The target is a cupin 2 conserved barrel domain protein from Eubacteriales.

Target sequence: MSIDKWTKVNNELIGENADMFIISSENITVSKFEFRETIDLSTHSHKNEQTTIVVEGEMTIKFGTIEKKMSAGDACIIPANVPHCAKISKVPFKSYDIFHPIREDFTNKIGK

Starting nanobody, numbered sequentially along the chain: EVQLVESGGGLVQAGGSLRLSCVASGIGASLDYMAWYRQPPGNERDWVATIYDDDTYYADSVKGRFTVSRDNAKNTLYLQMNSLEPEDTATYYCWDGDNRIWGQGTLVTVSS

A model of the two together, with the target as the first chain:
Amino acid sequence: MSIDKWTKVNNELIGENADMFIISSENITVSKFEFRETIDLSTHSHKNEQTTIVVEGEMTIKFGTIEKKMSAGDACIIPANVPHCAKISKVPFKSYDIFHPIREDFTNKIGK
Amino acid sequence: EVQLVESGGGLVQAGGSLRLSCVASGIGASLDYMAWYRQPPGNERDWVATIYDDDTYYADSVKGRFTVSRDNAKNTLYLQMNSLEPEDTATYYCWDGDNRIWGQGTLVTVSS
Repeated sequence: MSIDKWTKVNNELIGENADMFIISSENITVSKFEFRETIDLSTHSHKNEQTTIVVEGEMTIKFGTIEKKMSAGDACIIPANVPHCAKISKVPFKSYDIFHPIREDFTNKIGK
Repeated sequence: EVQLVESGGGLVQAGGSLRLSCVASGIGASLDYMAWYRQPPGNERDWVATIYDDDTYYADSVKGRFTVSRDNAKNTLYLQMNSLEPEDTATYYCWDGDNRIWGQGTLVTVSS
């Protein structure tokens, strides 16, 4: 059994004081985020349904009238195509985002 | 076993209006997370509109012309389509995000 490896990718949304890593299969993309500083993440949307799982630190995610403060162990599903933003409010912050279908925009960044 | 049945499609002149209906039935049916998608002939399925909880969201191409709404007493989701254009020609599908099911679609043809 081999272990797949995370690939570091650039993402303009998260700035310089955070790192983003991905693994992508045929059907899902998983992103791992590590933030060293608090930041407001600007509103964006994508066709992919997103599940965000917080491992460490705190964030608030907002879409529509929904606002959820999340800490270690919490998870949130963001519906496909729905604009959302977030605030990272306690660092160090670590999370996973799981996308279906795959985030082709992320996988196109591999090796670039 | 939730089932979704779309109706209200048909042939309409450009500039005209149609209202689509999607009736949800079966144990566990709810309208808390519902969406409309459309598939133009020979093209991929495109997102049109979403109701999530009490919030509504629209694709840019339909904003101001289309309105999604629901009637919980009738378990019916609606899509009011105004100022129709030939580019709106597609099979329209209702999608239940909680139960992860699709309706069978209703065809809308907009003639010039």

Every structure and every shift in binding described here is a computational prediction, and none has been checked by experiment.

## Mutant 1: Y33K

The binder's Y33, in CDR1, rests against P79 in a target loop. With lysine there, predicted binding is much weaker than for the starting design, our baseline. No reliable pose emerges. Proline stacks well against aromatic rings, and a flexible, charged chain is probably a poor substitute.

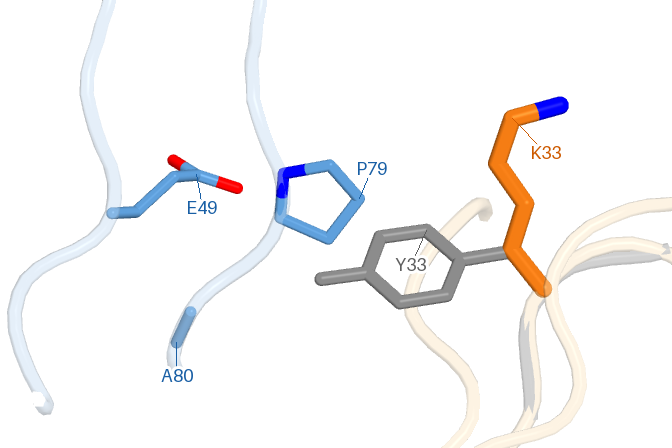
Y33K is laid onto the baseline pose near target E49, P79 and A80, with the old side chain gray, the new one orange and target residues blue. Throughout, dashed lines are the polar contacts of just the one model drawn; the text follows the consensus of the predictions, so the two can differ.

## Mutant 2: Y33F and Y52H

Y33F removes the hydroxyl from the ring touching target P79, while Y52H replaces a CDR2 tyrosine lying against target F63, I66 and P79. The pair comes out far behind in the prediction, without a trustworthy pose. The smaller, more polar histidine may cover that hydrophobic patch poorly, but either change could be responsible.

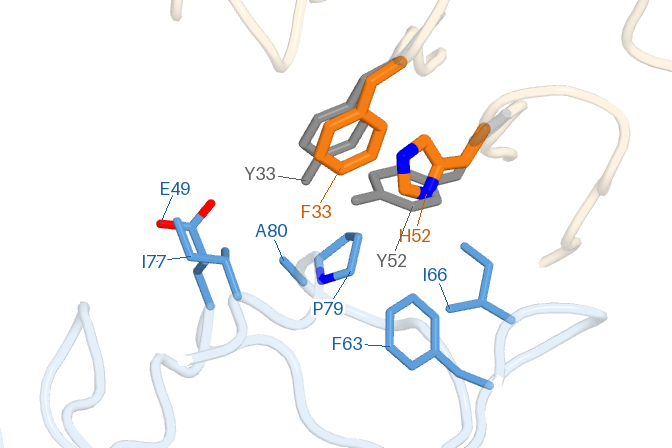
Y52H and Y33F are overlaid on the baseline pose beside target F63, I66, I77 and P79.

## Mutant 3: Y33W and R100K

Y33W enlarges the ring on target P79. R100K, in CDR3, swaps the arginine that forms a salt bridge with target E49 for another positive residue. This mutant outperforms the baseline in silico, and both changes are carried forward.

W33 keeps P79 and also reaches E49 and I77 on the target's strands, while K100 preserves the salt bridge. The broader ring plausibly buries more surface, though its contribution cannot be separated from the lysine's.

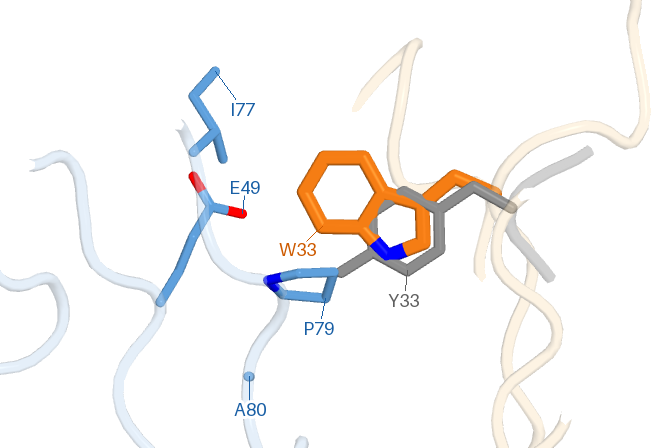
Y33W is shown with target E49, I77, P79 and A80.

## Mutant 4: W33Y and K100H

W33Y restores tyrosine where tryptophan spans target E49, I77 and P79, and K100H replaces the lysine paired with E49. The modelled interface deteriorates sharply.

Y33 touches P79 and hydrogen-bonds to E49 but misses I77, and H100 makes no lasting contact. Histidine is shorter than lysine and mostly neutral, so the new hydrogen bond probably cannot repay the lost salt bridge and packing.

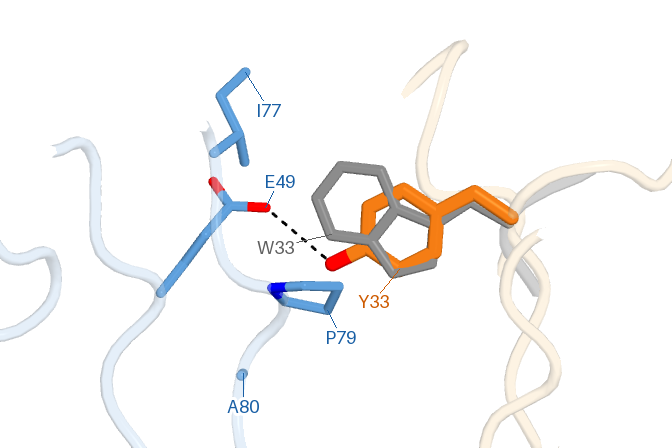
W33Y appears beside target E49, I77, P79 and A80.

## Mutant 5: T50N and W95Y

The binder's T50, in CDR2, only grazes target A80, and its W95, in CDR3, just brushes E49. Changing them to asparagine and tyrosine leaves predicted binding far weaker, with no dependable pose. Such faint contacts do not explain the loss; these residues may help support the nanobody's own binding surface.

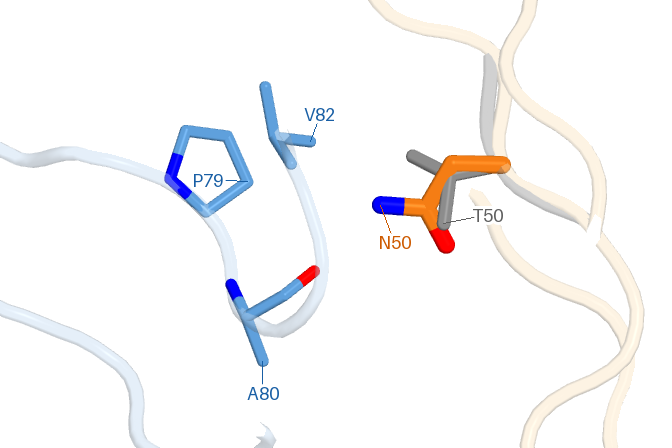
T50N is placed on the baseline pose near target P79, A80 and V82.

## Mutant 6: Y52W and K100R

Y52W puts a larger ring against target F63, I66 and P79, and K100R returns arginine to the salt-bridging position facing E49. The mutant underperforms badly in silico, and its placement is uncertain. Arginine made that bridge in the starting design, so suspicion falls on the tryptophan's fit, although neither change is tested alone.

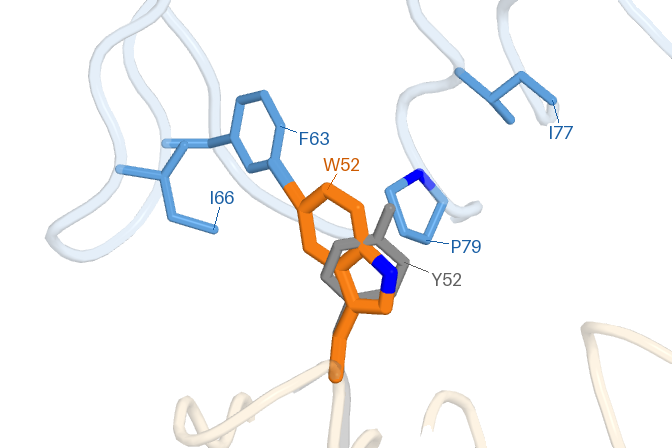
Y52W is drawn with target F63, I66, I77 and P79.

## Mutant 7: Y57L

The binder's Y57, in CDR2, lies across the target loop residues G64, V82 and P83. Leucine here comes out far behind in the prediction and gives no credible pose. Hydrophobicity alone seems insufficient: glycine and proline offer surfaces that a flat ring can cover better than a branched chain.

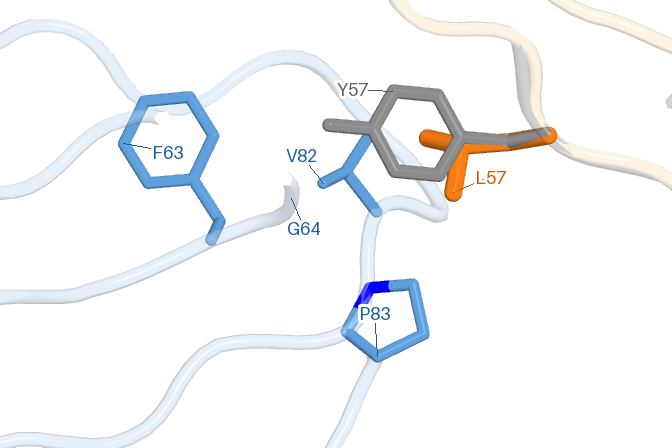
Y57L is superimposed on the baseline pose by target F63, G64, V82 and P83.

## Mutant 8: W33R and K100H

Arginine replaces the tryptophan covering target E49, I77 and P79, and histidine replaces the lysine bridging to E49. Predicted binding falls steeply, and the complex has no well-defined arrangement. Arginine could in principle pair with E49, but moving the positive charge to position 33 apparently cannot make up for removing both the ring and the lysine.

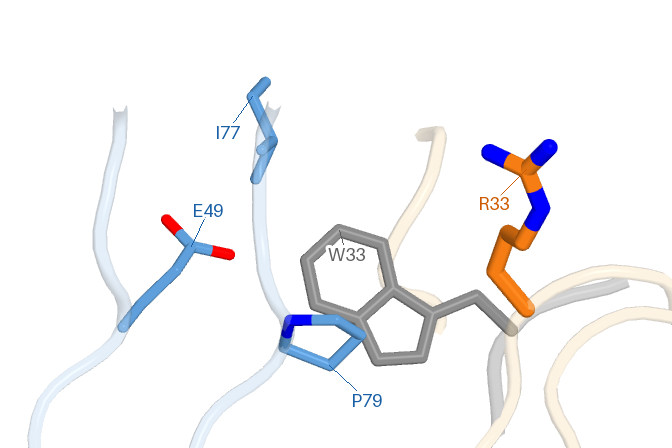
W33R is shown against target E49, I77 and P79.

## Mutant 9: Y52K and D53N

Y52K puts a charge where tyrosine meets target F63, I66 and P79. Next door in CDR2, D53N neutralizes an aspartate that scarcely reaches I66. The modelled interface deteriorates severely, leaving no reliable pose. Burying lysine against nonpolar residues is costly and is the likelier cause, though D53N may contribute.

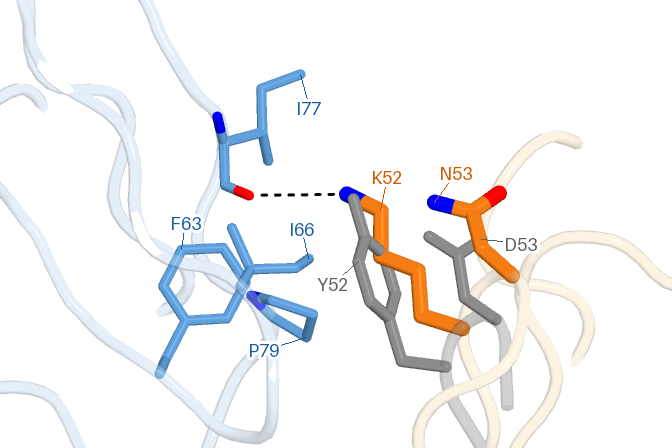
Y52K and D53N appear with target F63, I66, I77 and P79.

## Mutant 10: W33M and D55H

W33M puts a flexible chain in place of the ring on target E49, I77 and P79. D55H replaces a CDR2 aspartate that sits against target G64 and T65 and hydrogen-bonds to T65 through both its backbone and side chain. Together they fall far behind in the prediction, with no convincing pose. Lost ring packing, disturbed hydrogen bonds or both could account for this.

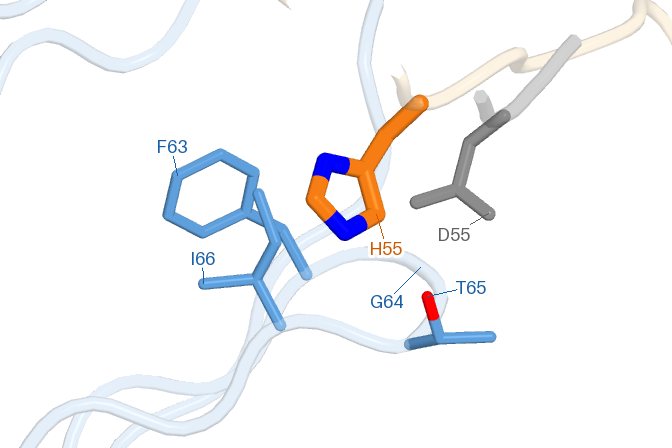
D55H is pictured beside target F63, G64, T65 and I66.

## Mutant 11: D53L and Y57N

Leucine replaces the binder's D53, which lightly touches target I66, and asparagine replaces the tyrosine over G64, V82 and P83. Predicted binding is much weaker, and the pose is unresolved. A small polar residue at 57 probably leaves that surface uncovered, consistent with Y57L, but the effect of D53L remains unknown.

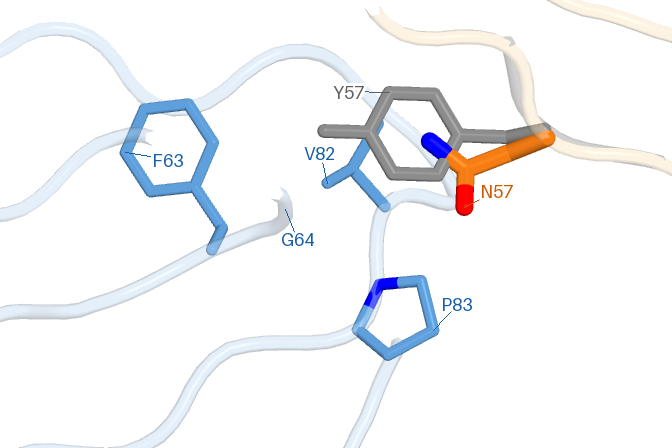
Y57N is laid onto the baseline pose near target F63, G64, V82 and P83.

## Mutant 12: Y52V

Valine alone replaces the tyrosine contacting target F63, I66 and P79. The mutant underperforms the baseline in silico. V52 still touches P79 but loses F63 and I66, suggesting that it is too short to span the patch.

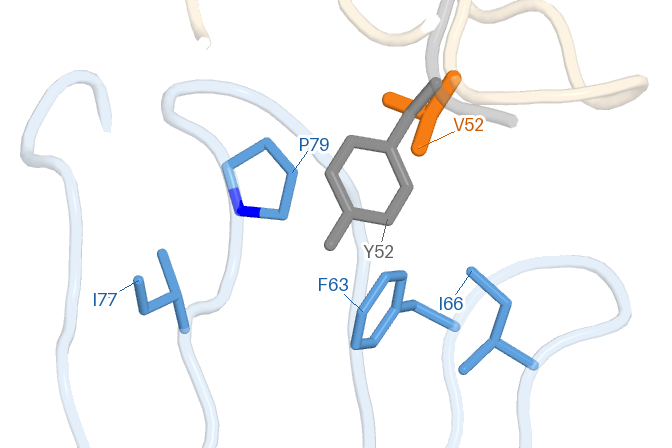
Y52V is shown with target F63, I66, I77 and P79.

## Mutant 13: W33Y and Y57E

W33Y shrinks the ring on target E49, I77 and P79, while Y57E brings an acid to G64, V82 and P83. The prediction puts this mutant far behind, with no settled pose. Tyrosine at 33 allowed a pose in the starting design, so glutamate on a largely nonpolar surface is the stronger suspect, though both changes may cost something.

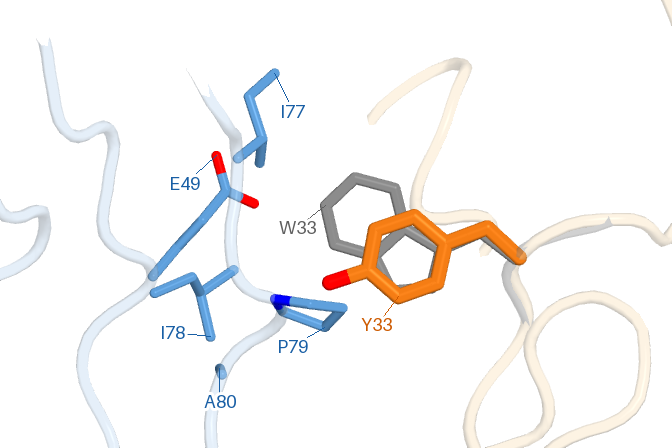
W33Y is overlaid on the baseline pose beside target E49, I77, I78, P79 and A80.

## Mutant 14: Y52I

Isoleucine, slightly larger than valine, takes the place of the tyrosine on target F63, I66 and P79. The modelled interface deteriorates greatly, and no pose can be trusted. This site seems to prefer tyrosine's shape to a branched chain, but the contacts do not explain why isoleucine fares worse than valine.

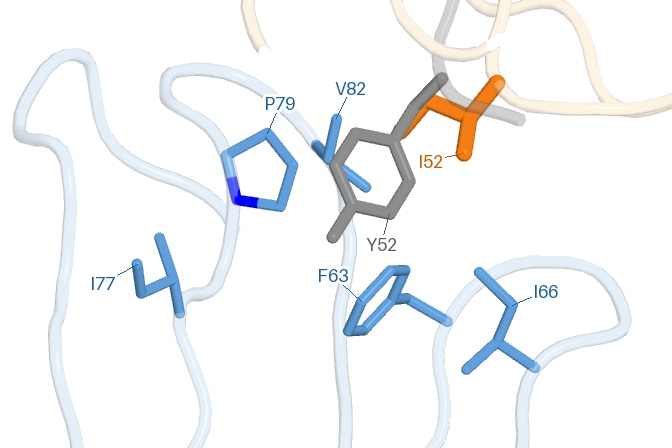
Y52I is drawn among target F63, I66, I77, P79 and V82.

## Mutant 15: Y57W

Tryptophan replaces the binder's tyrosine over target G64, V82 and P83. Predicted binding is stronger, and the mutant becomes the baseline.

W57 keeps those contacts and adds target F63, which the binder's Y52 also touches. Because the change comes alone, the gain belongs to it. The larger flat ring probably covers more of the nonpolar surface that leucine, asparagine and glutamate seem to suit poorly.

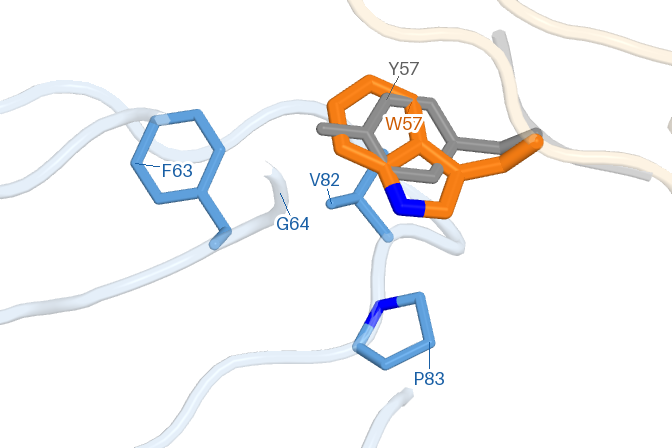
Y57W appears against target F63, G64, V82 and P83.

## Mutant 16: A29S and D98R

Neither the binder's A29, in CDR1, nor its D98, in CDR3, has a persistent contact with the target. With serine and arginine in their places, the mutant comes out ahead in the prediction, and both changes join the baseline.

The new residues make no stable contact either, so contacts cannot explain the gain. Altered loop shape or a more positive charge might matter, but neither change can be credited individually.

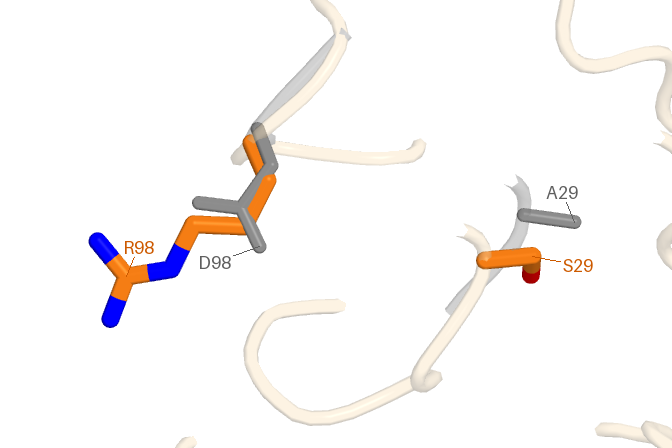
A29S and D98R are shown with no target residue close enough to draw.

## Mutant 17: Y52F and D55H

Y52F removes the hydroxyl from the ring on target F63, I66 and P79. D55H replaces the aspartate that touches G64 and hydrogen-bonds to the backbone and side chain of T65. The mutant underperforms by a wide margin in silico.

F52 keeps F63 and P79 but loses I66. H55 touches G64, T65 and I66 and retains a hydrogen bond to T65, but not the one to its backbone. The binder's W57 also loses G64, which suggests that the pair shifts how CDR2 sits on the target.

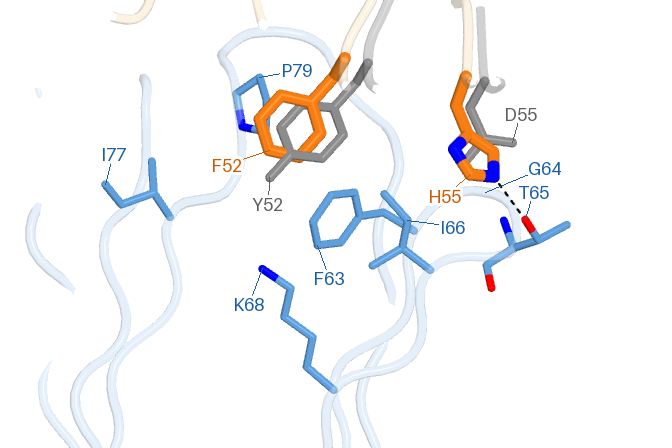
D55H and Y52F are pictured with target F63, G64, T65, I66 and P79.

## Mutant 18: D55F and K100L

Phenylalanine replaces the aspartate hydrogen-bonded to target T65, and leucine replaces the lysine paired with target E49. Predicted binding is far weaker, with no dependable pose. Neither new side chain can form the polar interactions it replaces, which likely explains the loss, although their shares are unknown.

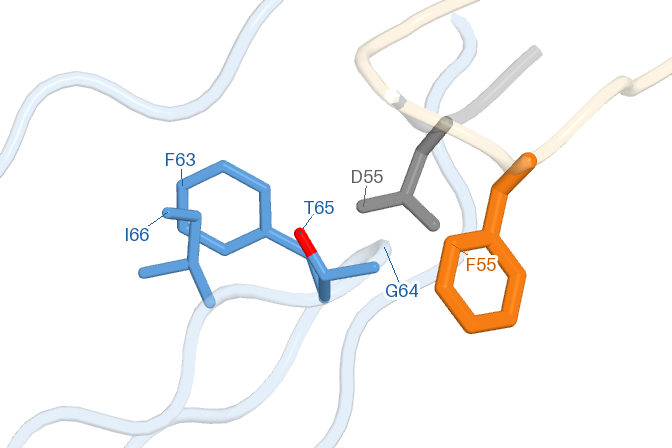
D55F is shown beside target F63, G64, T65 and I66.

## What the target wants

The best design is mutant 16, which carries A29S, Y33W, Y57W, D98R and R100K. It comes out far ahead of the starting nanobody in the prediction, with a confidently modelled interface.

Final sequence: EVQLVESGGGLVQAGGSLRLSCVASGIGSSLDWMAWYRQPPGNERDWVATIYDDDTWYADSVKGRFTVSRDNAKNTLYLQMNSLEPEDTATYYCWDGRNKIWGQGTLVTVSS

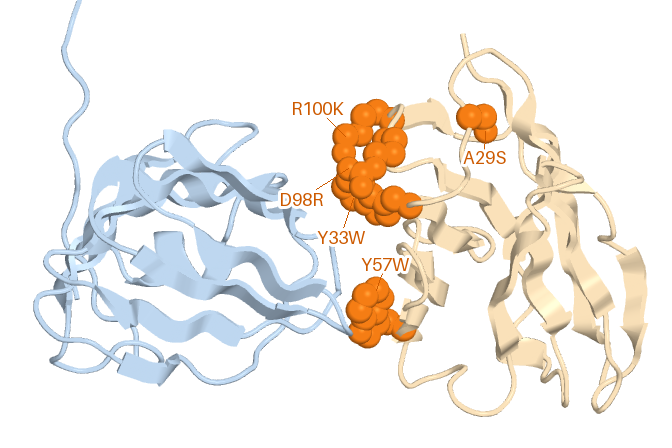
The final complex shows the target in pale blue and the binder in pale orange, with side chains that differ from the start as orange spheres.

The predictions favor broad aromatic rings on the target's nonpolar surface: binder W33 over I77, P79 and neighboring E49, and W57 over F63, G64, V82 and P83. Position 52, against F63, I66 and P79, favors tyrosine; every mutant replacing it falls behind, including those with other aromatics, though these all carry a second change. The framework residue W47 rests on target N81 and was never varied.

Around this packing, the predictions favor matched polar partners: aspartate at binder position 55 for target T65, and a long, positive side chain at 100 for target E49, with lysine in the best design. They disfavor smaller or charged replacements at 33, 52 and 57, and histidine or hydrophobic residues at 55 and 100, although much of that evidence comes from paired changes. Even the lightly contacting T50 and W95 are best left in place, since changing them together greatly weakens predicted binding.